Client: Which surface of the target does this minibinder cover?

Consultant: It covers a helix and nearby loops of bis(5'-nucleosyl)-tetraphosphatase [asymmetrical], from Bacteria candidate phyla. All the structures and binding effects discussed here are computed, and none is measured.

Client: Here is the target: MQYSYGIIPFLKEKSGYNVLLVQHIGGHWSFPKGRMEPQETPLQTAKREVFEETGLTDITVFPNVYFDHYYSFFDREGGLINKRVGFFVGEVYDDTVVLQKAELRNFCWKSVENALRLLTFESDKNILQKAYVHFVKH

And here is the 63-residue starting binder: MTDEEIKELAKALAEIFKDKYTIGEVFKMYQDQSEKVKKNPELSKILAKLFKELIKELKKLKQ

Predicted complex (target, then binder):
């Protein structure tokens, strides 16, 4: 089982919120996330990977809002790979991004509406809709 | 410090840390030090750049 964790980072604007999207080298748009290191919790992984990929550090993570997604695929050798991807919801207060160019091609801050159009995968769109509902209630 | 000086320091620290600390422990160190220097913006920027490079280098060495 492979574990990856990230944070959906919301930034308050005058009339709403923007969310950070990152573009992977392969071209797809998603939220910042990465693989769990030994002896890390999911939350520790999420904070560290967001820091590595974007430089964001001052994040208020909401402990009652997170989403898991499971999927499986076969690798090149025909071996079964099971993967769990989880996202916490967080608020950030500074929009300065220092992108990790080895893995990421680009980034942007978008309104939730525009982020839903830009996200590549339907699962990420579903997660963003749920995350935003919980974020604005609290 | 220049960005190149930060990268060279990160490489040296990674060689020292690679057999002593996990990546998670190193990030915890960053969080603790960041809190101590949060009132000094210039030092905070240098610290963030340093630890970002340090974790990058540690991942290379642990491969």
């Amino acid at each position: 089982m492979q574990y990856s964790y990230g944070i959906i980072p919301f930034l308050k604007e005058k009339s709403g919120y923007n969310v950070l999207l990152v573009q992977h080298i392969g071209g797809h748009w998603s939220f910042p996330k990465g693989r769990m290191e030994p002896q890390e919790t999911p939350l520790q992984t999420a904070k560290r990977e967001v820091f590595e990929e974007t430089g964001l550090t001052d994040i208020t993570v909401f402990p009652n809002v997170y989403f898991d997604h499971y999927y499986s695929f076969f690798d090149r050798e025909g071996g079964l790979i099971n993967k769990r991807v989880g996202f916490f919801v967080g608020e950030v207060y500074d929009d300065t991004v220092v992108l990790q160019k080895a893995e990421l091609r680009n980034f942007c801050w978008k309104s939730v509406e525009n982020a839903l159009r830009l996200l590549t995968f339907e699962s990420d769109k579903n997660i963003l809709q749920k995350a935003y509902v919980h974020f604005v209630k609290h | 410090m220049t960005d190149e000086e930060i990268k060279e320091l990160a490489k040296a620290l990674a060689e020292i840390f690679k057999d002593k600390y996990t990546i998670g422990e190193v990030f915890k160190m960053y969080q603790d030090q960041s809190e101590k220097v949060k009132k000094n913006p210039e030092l905070s920027k240098i610290l963030a750049k340093l630890f970002k490079e340090l974790i990058k280098e540690l991942k290379k060495l642990k491969q």

What does Lys59Asn, in the binder's third helix, do?

Consultant: That mutant ranks lower than the start, which remains the incumbent, our best design so far. The substitution shortens the side chain and removes a positive charge, but neither design can be placed reliably on the target, so contacts offer no explanation.

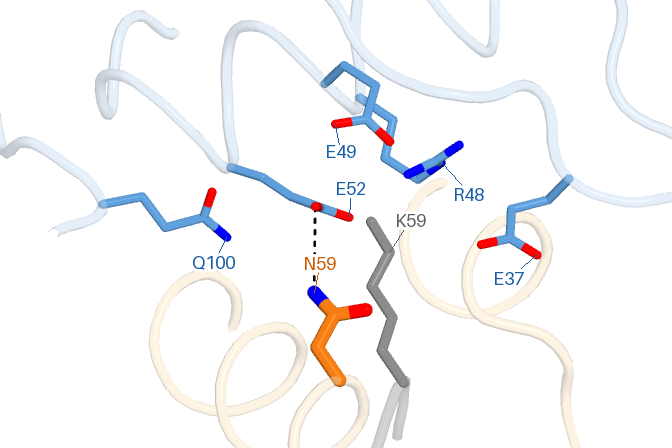
Lys59Asn, with the old side chain in gray, the new one in orange, and target Glu37, Arg48, Glu49, Glu52 and Gln100 in blue. Dashes in these pictures mark polar contacts in a single prediction; the text goes by what most predictions agree on, which may be fewer bonds.

Client: What about Ala48Lys, in the same helix?

Consultant: It ranks about level with the start and is not kept. With either alanine or the longer, charged lysine, it is uncertain where the binder sits.

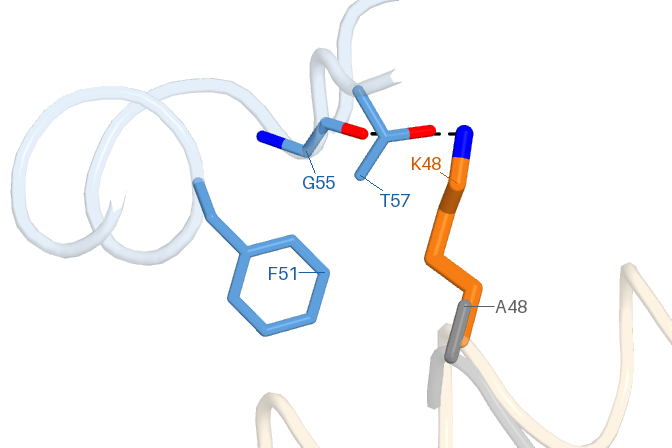
Ala48Lys with target Phe51, Gly55 and Thr57.

Client: And Phe27Tyr in the second helix, with Leu47Phe and Ala48His in the third?

Consultant: Together they are expected to hurt, so the start stays. All three enlarge their side chains, but without a dependable model of the complex I cannot say why they fare worse.

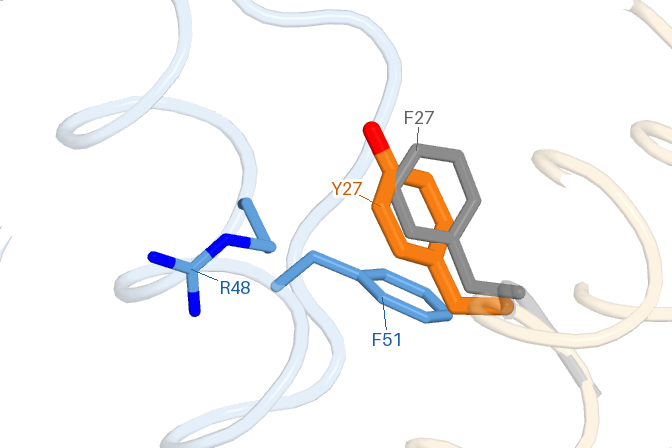
Phe27Tyr with target Arg48 and Phe51, the old binder overlaid on the new pose.

Client: Suppose Ser34Ala, in the second helix, comes with Lys52Met and Glu53Arg in the third.

Consultant: That mutant comes out ahead in the prediction and becomes the incumbent. The binder now has a defined placement, with Met52 against target Phe51, Gly55 and Val98. That largely nonpolar patch plausibly suits methionine better than charged lysine. Binder Ala34 and Arg53 make no lasting target contact, but they arrive with Met52, so it cannot take sole credit.

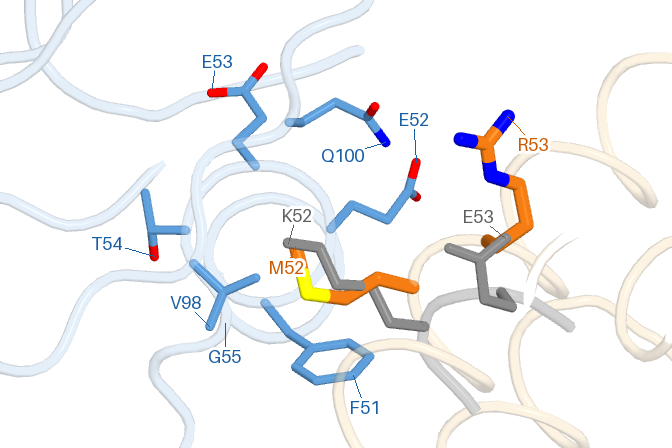
Lys52Met and Glu53Arg with target residues including Phe51, Gly55 and Val98.

Client: How does Gly24Leu, in the second helix, fare?

Consultant: It is predicted to boost binding and is carried forward. Glycine has no consistent contact with the target, whereas leucine reaches target Gln44. The added packing may explain the gain, as may leucine's greater preference for helices.

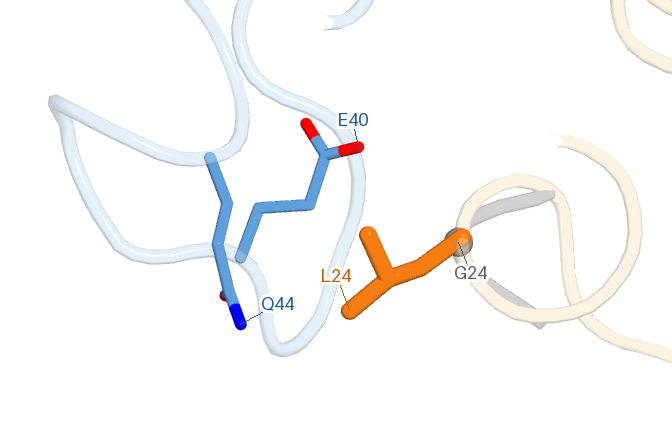
Gly24Leu with target Glu40 and Gln44.

Client: What does Ala48Lys do on this incumbent?

Consultant: Here it ranks higher and is kept. Alanine only grazes target Phe51. Lysine lies against target Phe51 and Gly55 and hydrogen-bonds to the latter's backbone, although binder Tyr30 loses touch with target Thr57. The same substitution is neutral in the starting design, which suggests that its reach pays only once the binder has a settled position.

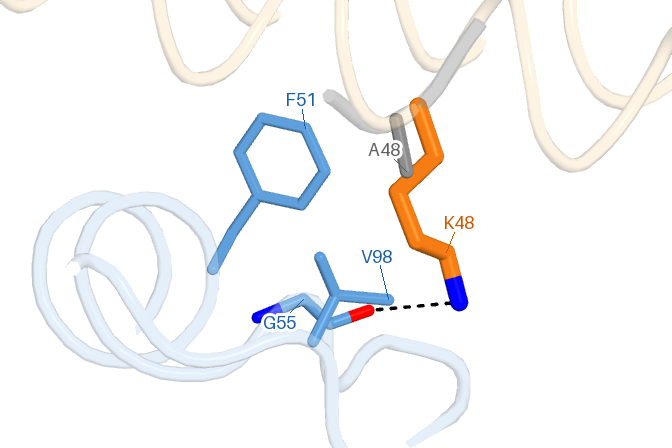
Ala48Lys with target Phe51, Gly55 and Val98.

Client: And Tyr30Leu, in the second helix?

Consultant: It is predicted to bind far worse, so tyrosine stays. Both residues touch target Phe51, and leucine adds target Thr57. Elsewhere, binder Ile23 and Lys59 stop packing against target Glu37, and Lys59 switches a salt bridge from target Glu49 to Glu37. Binder Lys48 gains one with target Asp94. The interface seems to shift, though these exchanges do not clearly explain so large a drop.

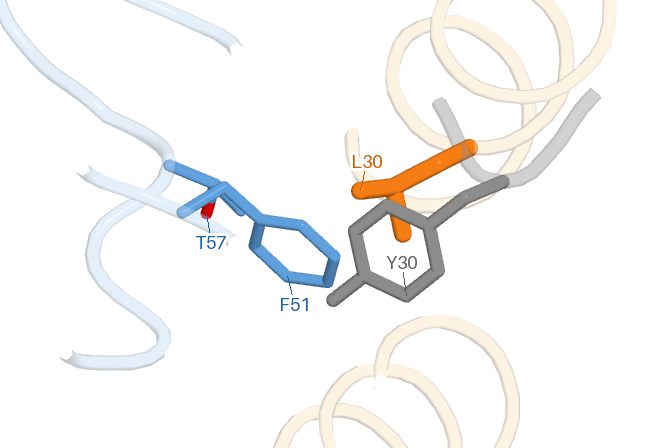
Tyr30Leu with target Phe51 and Thr57.

Client: What about Phe27Ile, a helical turn away?

Consultant: This mutant comes out behind in the prediction and is dropped. Phenylalanine spans target Lys47, Arg48 and Phe51, while the shorter, branched isoleucine misses Lys47. Neighboring binder residues gain contacts with target Arg48 and Thr57 but lose others with Glu37 and Glu40. A broad ring probably fits better across the target's own ring and the hydrocarbon stems of its basic residues.

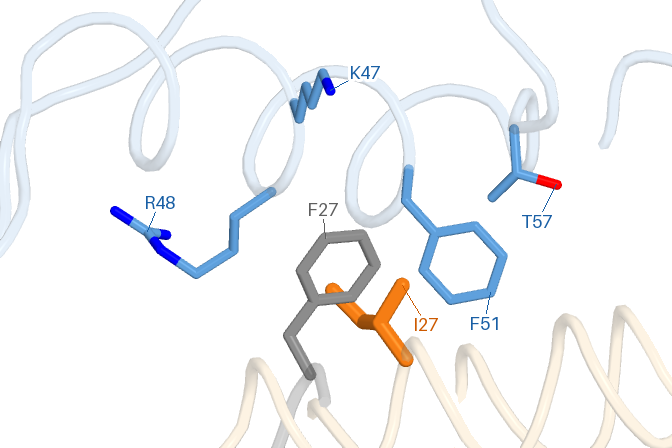
Phe27Ile with target Lys47, Arg48, Phe51 and Thr57.

Client: How does Lys59Tyr, in the third helix, compare?

Consultant: It ranks far lower, and the incumbent stands. Lysine forms salt bridges with target Glu49 and Glu52, despite the like charge of target Arg48 nearby. Tyrosine instead hydrogen-bonds to target Glu37, Arg48 and Glu52, and binder Ile23 loses target Glu37. Neutral hydrogen bonds appear a poor replacement for a positive charge among these glutamates.

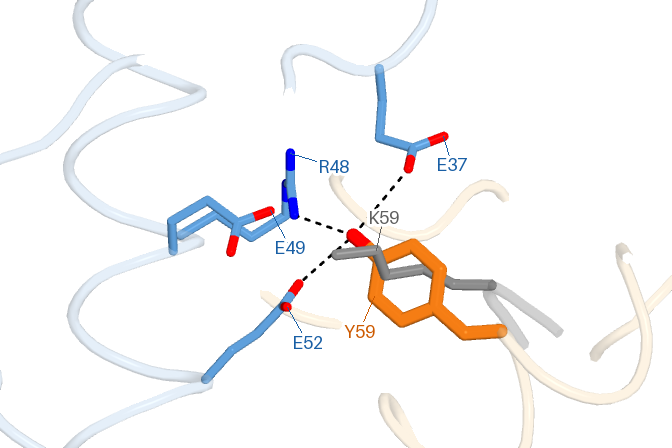
Lys59Tyr with target Glu37, Arg48, Glu49 and Glu52.

Client: Back in the second helix, what does Phe27Met do?

Consultant: It is predicted to diminish binding sharply, so phenylalanine remains. Methionine touches the same target residues, Lys47, Arg48 and Phe51, so its partners alone do not explain the result. Binder Ile23 does lose target Glu37, and binder Leu24 loses target Glu40, as with isoleucine. Both mutants suggest that this position needs a flat, rigid ring as well as hydrophobicity.

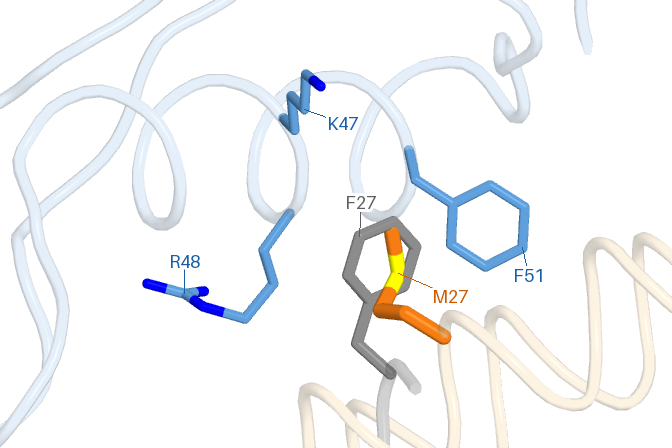
Phe27Met with target Lys47, Arg48 and Phe51.

Client: And Lys45Met, in the third helix?

Consultant: That substitution is expected to help, and it joins the incumbent. Lysine has no stable partner on the target, while methionine rests against target Val98. It likely extends the nonpolar contact that binder Met52 makes with that loop.

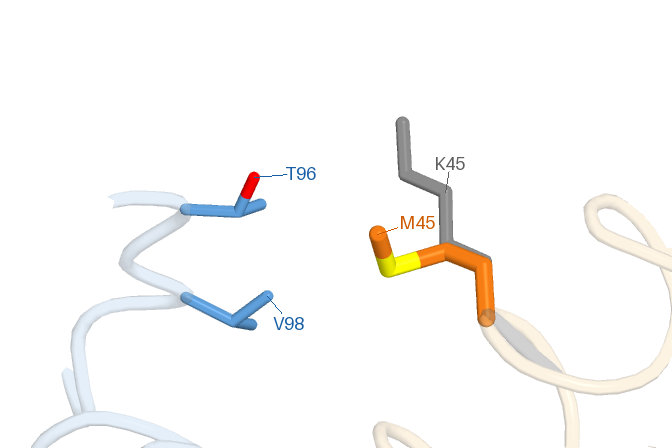
Lys45Met with target Thr96 and Val98.

Client: What about Lys28Gln and Tyr30Phe in the second helix, plus Ile55Gln in the third?

Consultant: The combination ranks lower and is set aside. Binder residue 28 only brushes target Gln44 either way. Phe30 retains tyrosine's contact with target Phe51 and adds target Thr57. Gln55, like isoleucine, meets target Phe51 and Glu52, and it adds a hydrogen bond to the latter. Placing a polar amide beside the target's ring may cost more than that bond returns, but no substitution is isolated here.

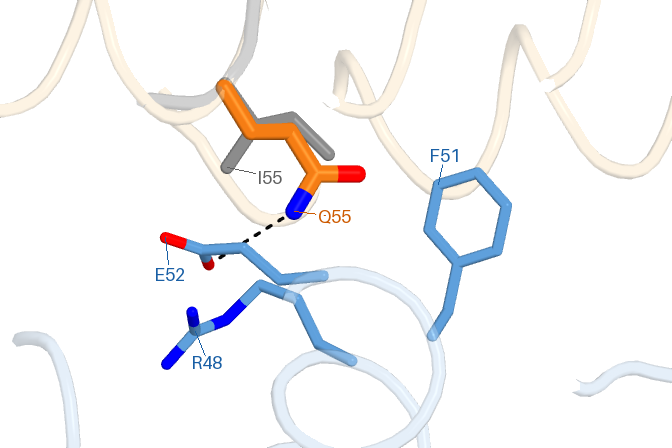
Ile55Gln with target Arg48, Phe51 and Glu52.

Client: And Ile23Ser in the second helix, with Ile55Leu and Lys56Val in the third?

Consultant: This mutant is predicted to bind better and takes over as incumbent. Ser23 replaces isoleucine's packing against target Glu37 with a hydrogen bond and still touches target Arg48. Leu55 keeps target Phe51 and Glu52 and adds Arg48, while Val56 keeps target Gln100 and adds Glu52. Binder Met52 gains a backbone hydrogen bond with target Gln100. Binder Lys59 packs less against target Glu52 but gains a salt bridge to Glu103. The overall fit looks closer, though the credit belongs to the set.

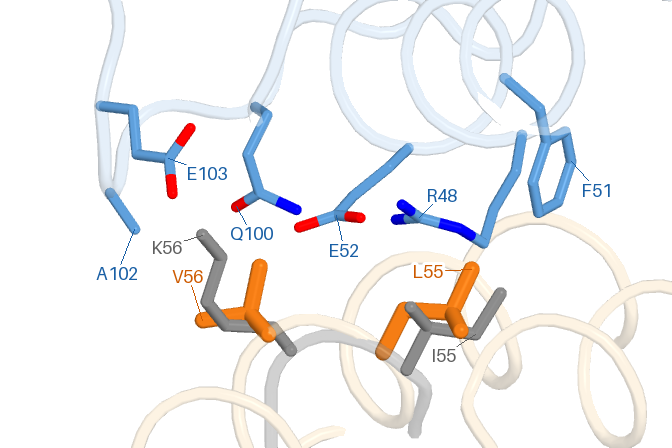
Ile55Leu and Lys56Val with target residues including Arg48, Phe51, Glu52 and Gln100.

Client: What happens with Tyr30Trp in the second helix, plus Met52Tyr and Leu55Ile in the third?

Consultant: The mutant falls far behind in the prediction and is discarded. All three original residues touch target Phe51, and with their replacements the binder no longer has a reliable placement. The larger rings may crowd that area, but there are no trustworthy new contacts to confirm it.

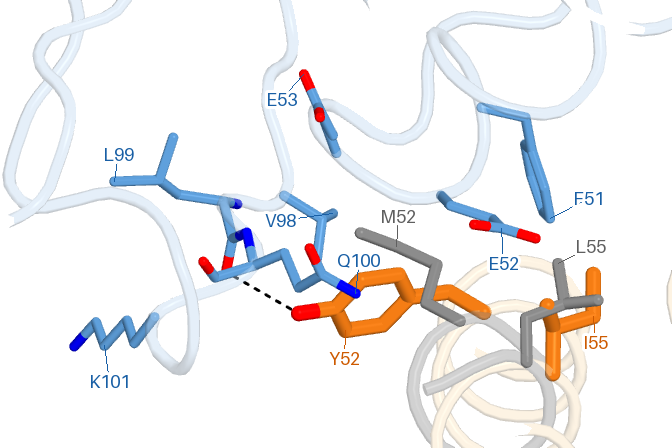
Met52Tyr and Leu55Ile with target residues including Phe51, Glu52, Val98 and Gln100.

Client: How about Ser23His in the second helix, with Met52His and Val56Leu in the third?

Consultant: They are expected to hurt, so the incumbent holds. His23 keeps the hydrogen bond to target Glu37 but loses Arg48. His52 hydrogen-bonds to the target backbone at Glu52 and Val98, yet gives up methionine's contacts with Thr54 and Gly55. Leu56 loses target Glu52. Binder Met45, Leu55 and Lys59 also part from target Val98, Arg48 and Glu103, respectively. These losses may outweigh the new bonds, though no single substitution can be blamed.

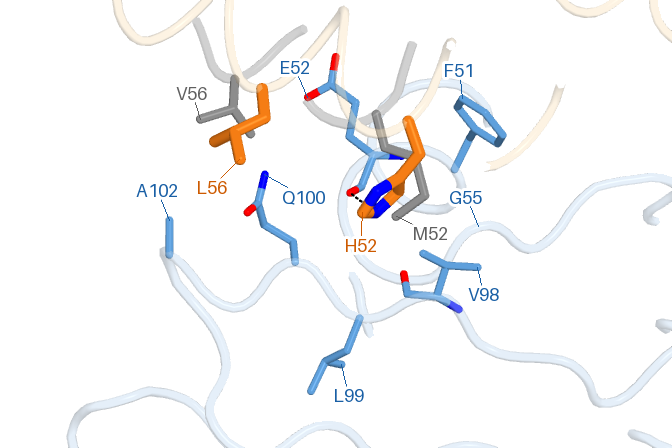
Met52His and Val56Leu with target residues including Phe51, Glu52, Val98 and Gln100.

Client: What does Ser23Tyr do alone?

Consultant: It ranks lower, and serine is retained. Tyrosine leans on target Glu37 without serine's hydrogen bond or its contact with target Arg48. Binder Lys48, Met52 and Leu55 also lose interactions with target Phe51, Gln100 and Arg48, respectively. The bulky ring may nudge the binder out of position.

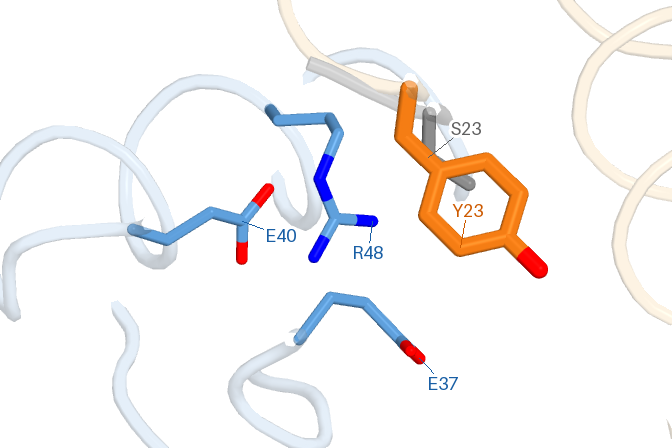
Ser23Tyr with target Glu37, Glu40 and Arg48.

Client: And Val56His, in the third helix?

Consultant: Predicted binding is essentially unchanged, so valine stays. Histidine keeps target Gln100 and trades Glu52 for Ala102 and Glu103, hydrogen-bonding to the latter. Binder Lys49 also reaches target Val98. The gains and the loss may simply cancel.

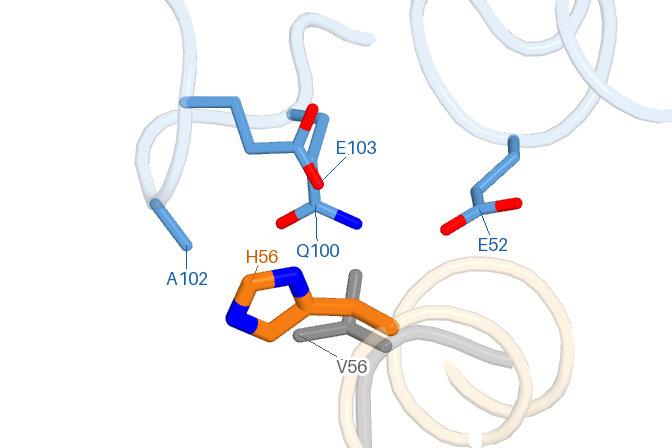
Val56His with target Glu52, Gln100, Ala102 and Glu103.

Client: Which design is best overall?

Consultant: The one carrying Ile23Ser, Gly24Leu, Ser34Ala, Lys45Met, Ala48Lys, Lys52Met, Glu53Arg, Ile55Leu and Lys56Val. It ranks far higher than the start, and its interface is predicted with confidence.

Its sequence is: MTDEEIKELAKALAEIFKDKYTSLEVFKMYQDQAEKVKKNPELSMILKKLFMRLLVELKKLKQ

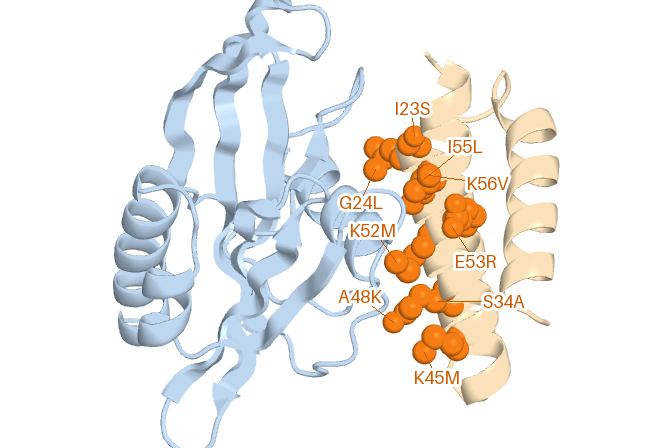
The whole final complex, with the target in pale blue, the binder in pale orange, and side chains that differ from the start as orange spheres.

Client: So what does this target want from a binder?

Consultant: The predictions favor nonpolar packing around target Phe51, supplied by binder Phe27, Tyr30, Met52, Leu55 and the binder's own Phe51. Binder Leu24 extends the interface to target Glu40 and Gln44, and binder Met45 extends it to target Val98.

Around that core, they favor well-placed polar groups. Binder Lys48 reaches the backbone of target Gly55, and binder Lys59 pairs with target Glu49, Glu52 and Glu103. Target Glu37 takes a hydrogen bond from the binder's small Ser23 and a salt bridge from its unchanged Lys62. Binder position 56 accepts either valine or histidine.

They disfavor replacing the binder's rings at 27 or 30 with nonaromatic side chains, removing the charge at 59, or putting a bulky ring at 23. Rings at 52 and a polar residue at 55 also look unfavorable, though that evidence comes only from combined substitutions.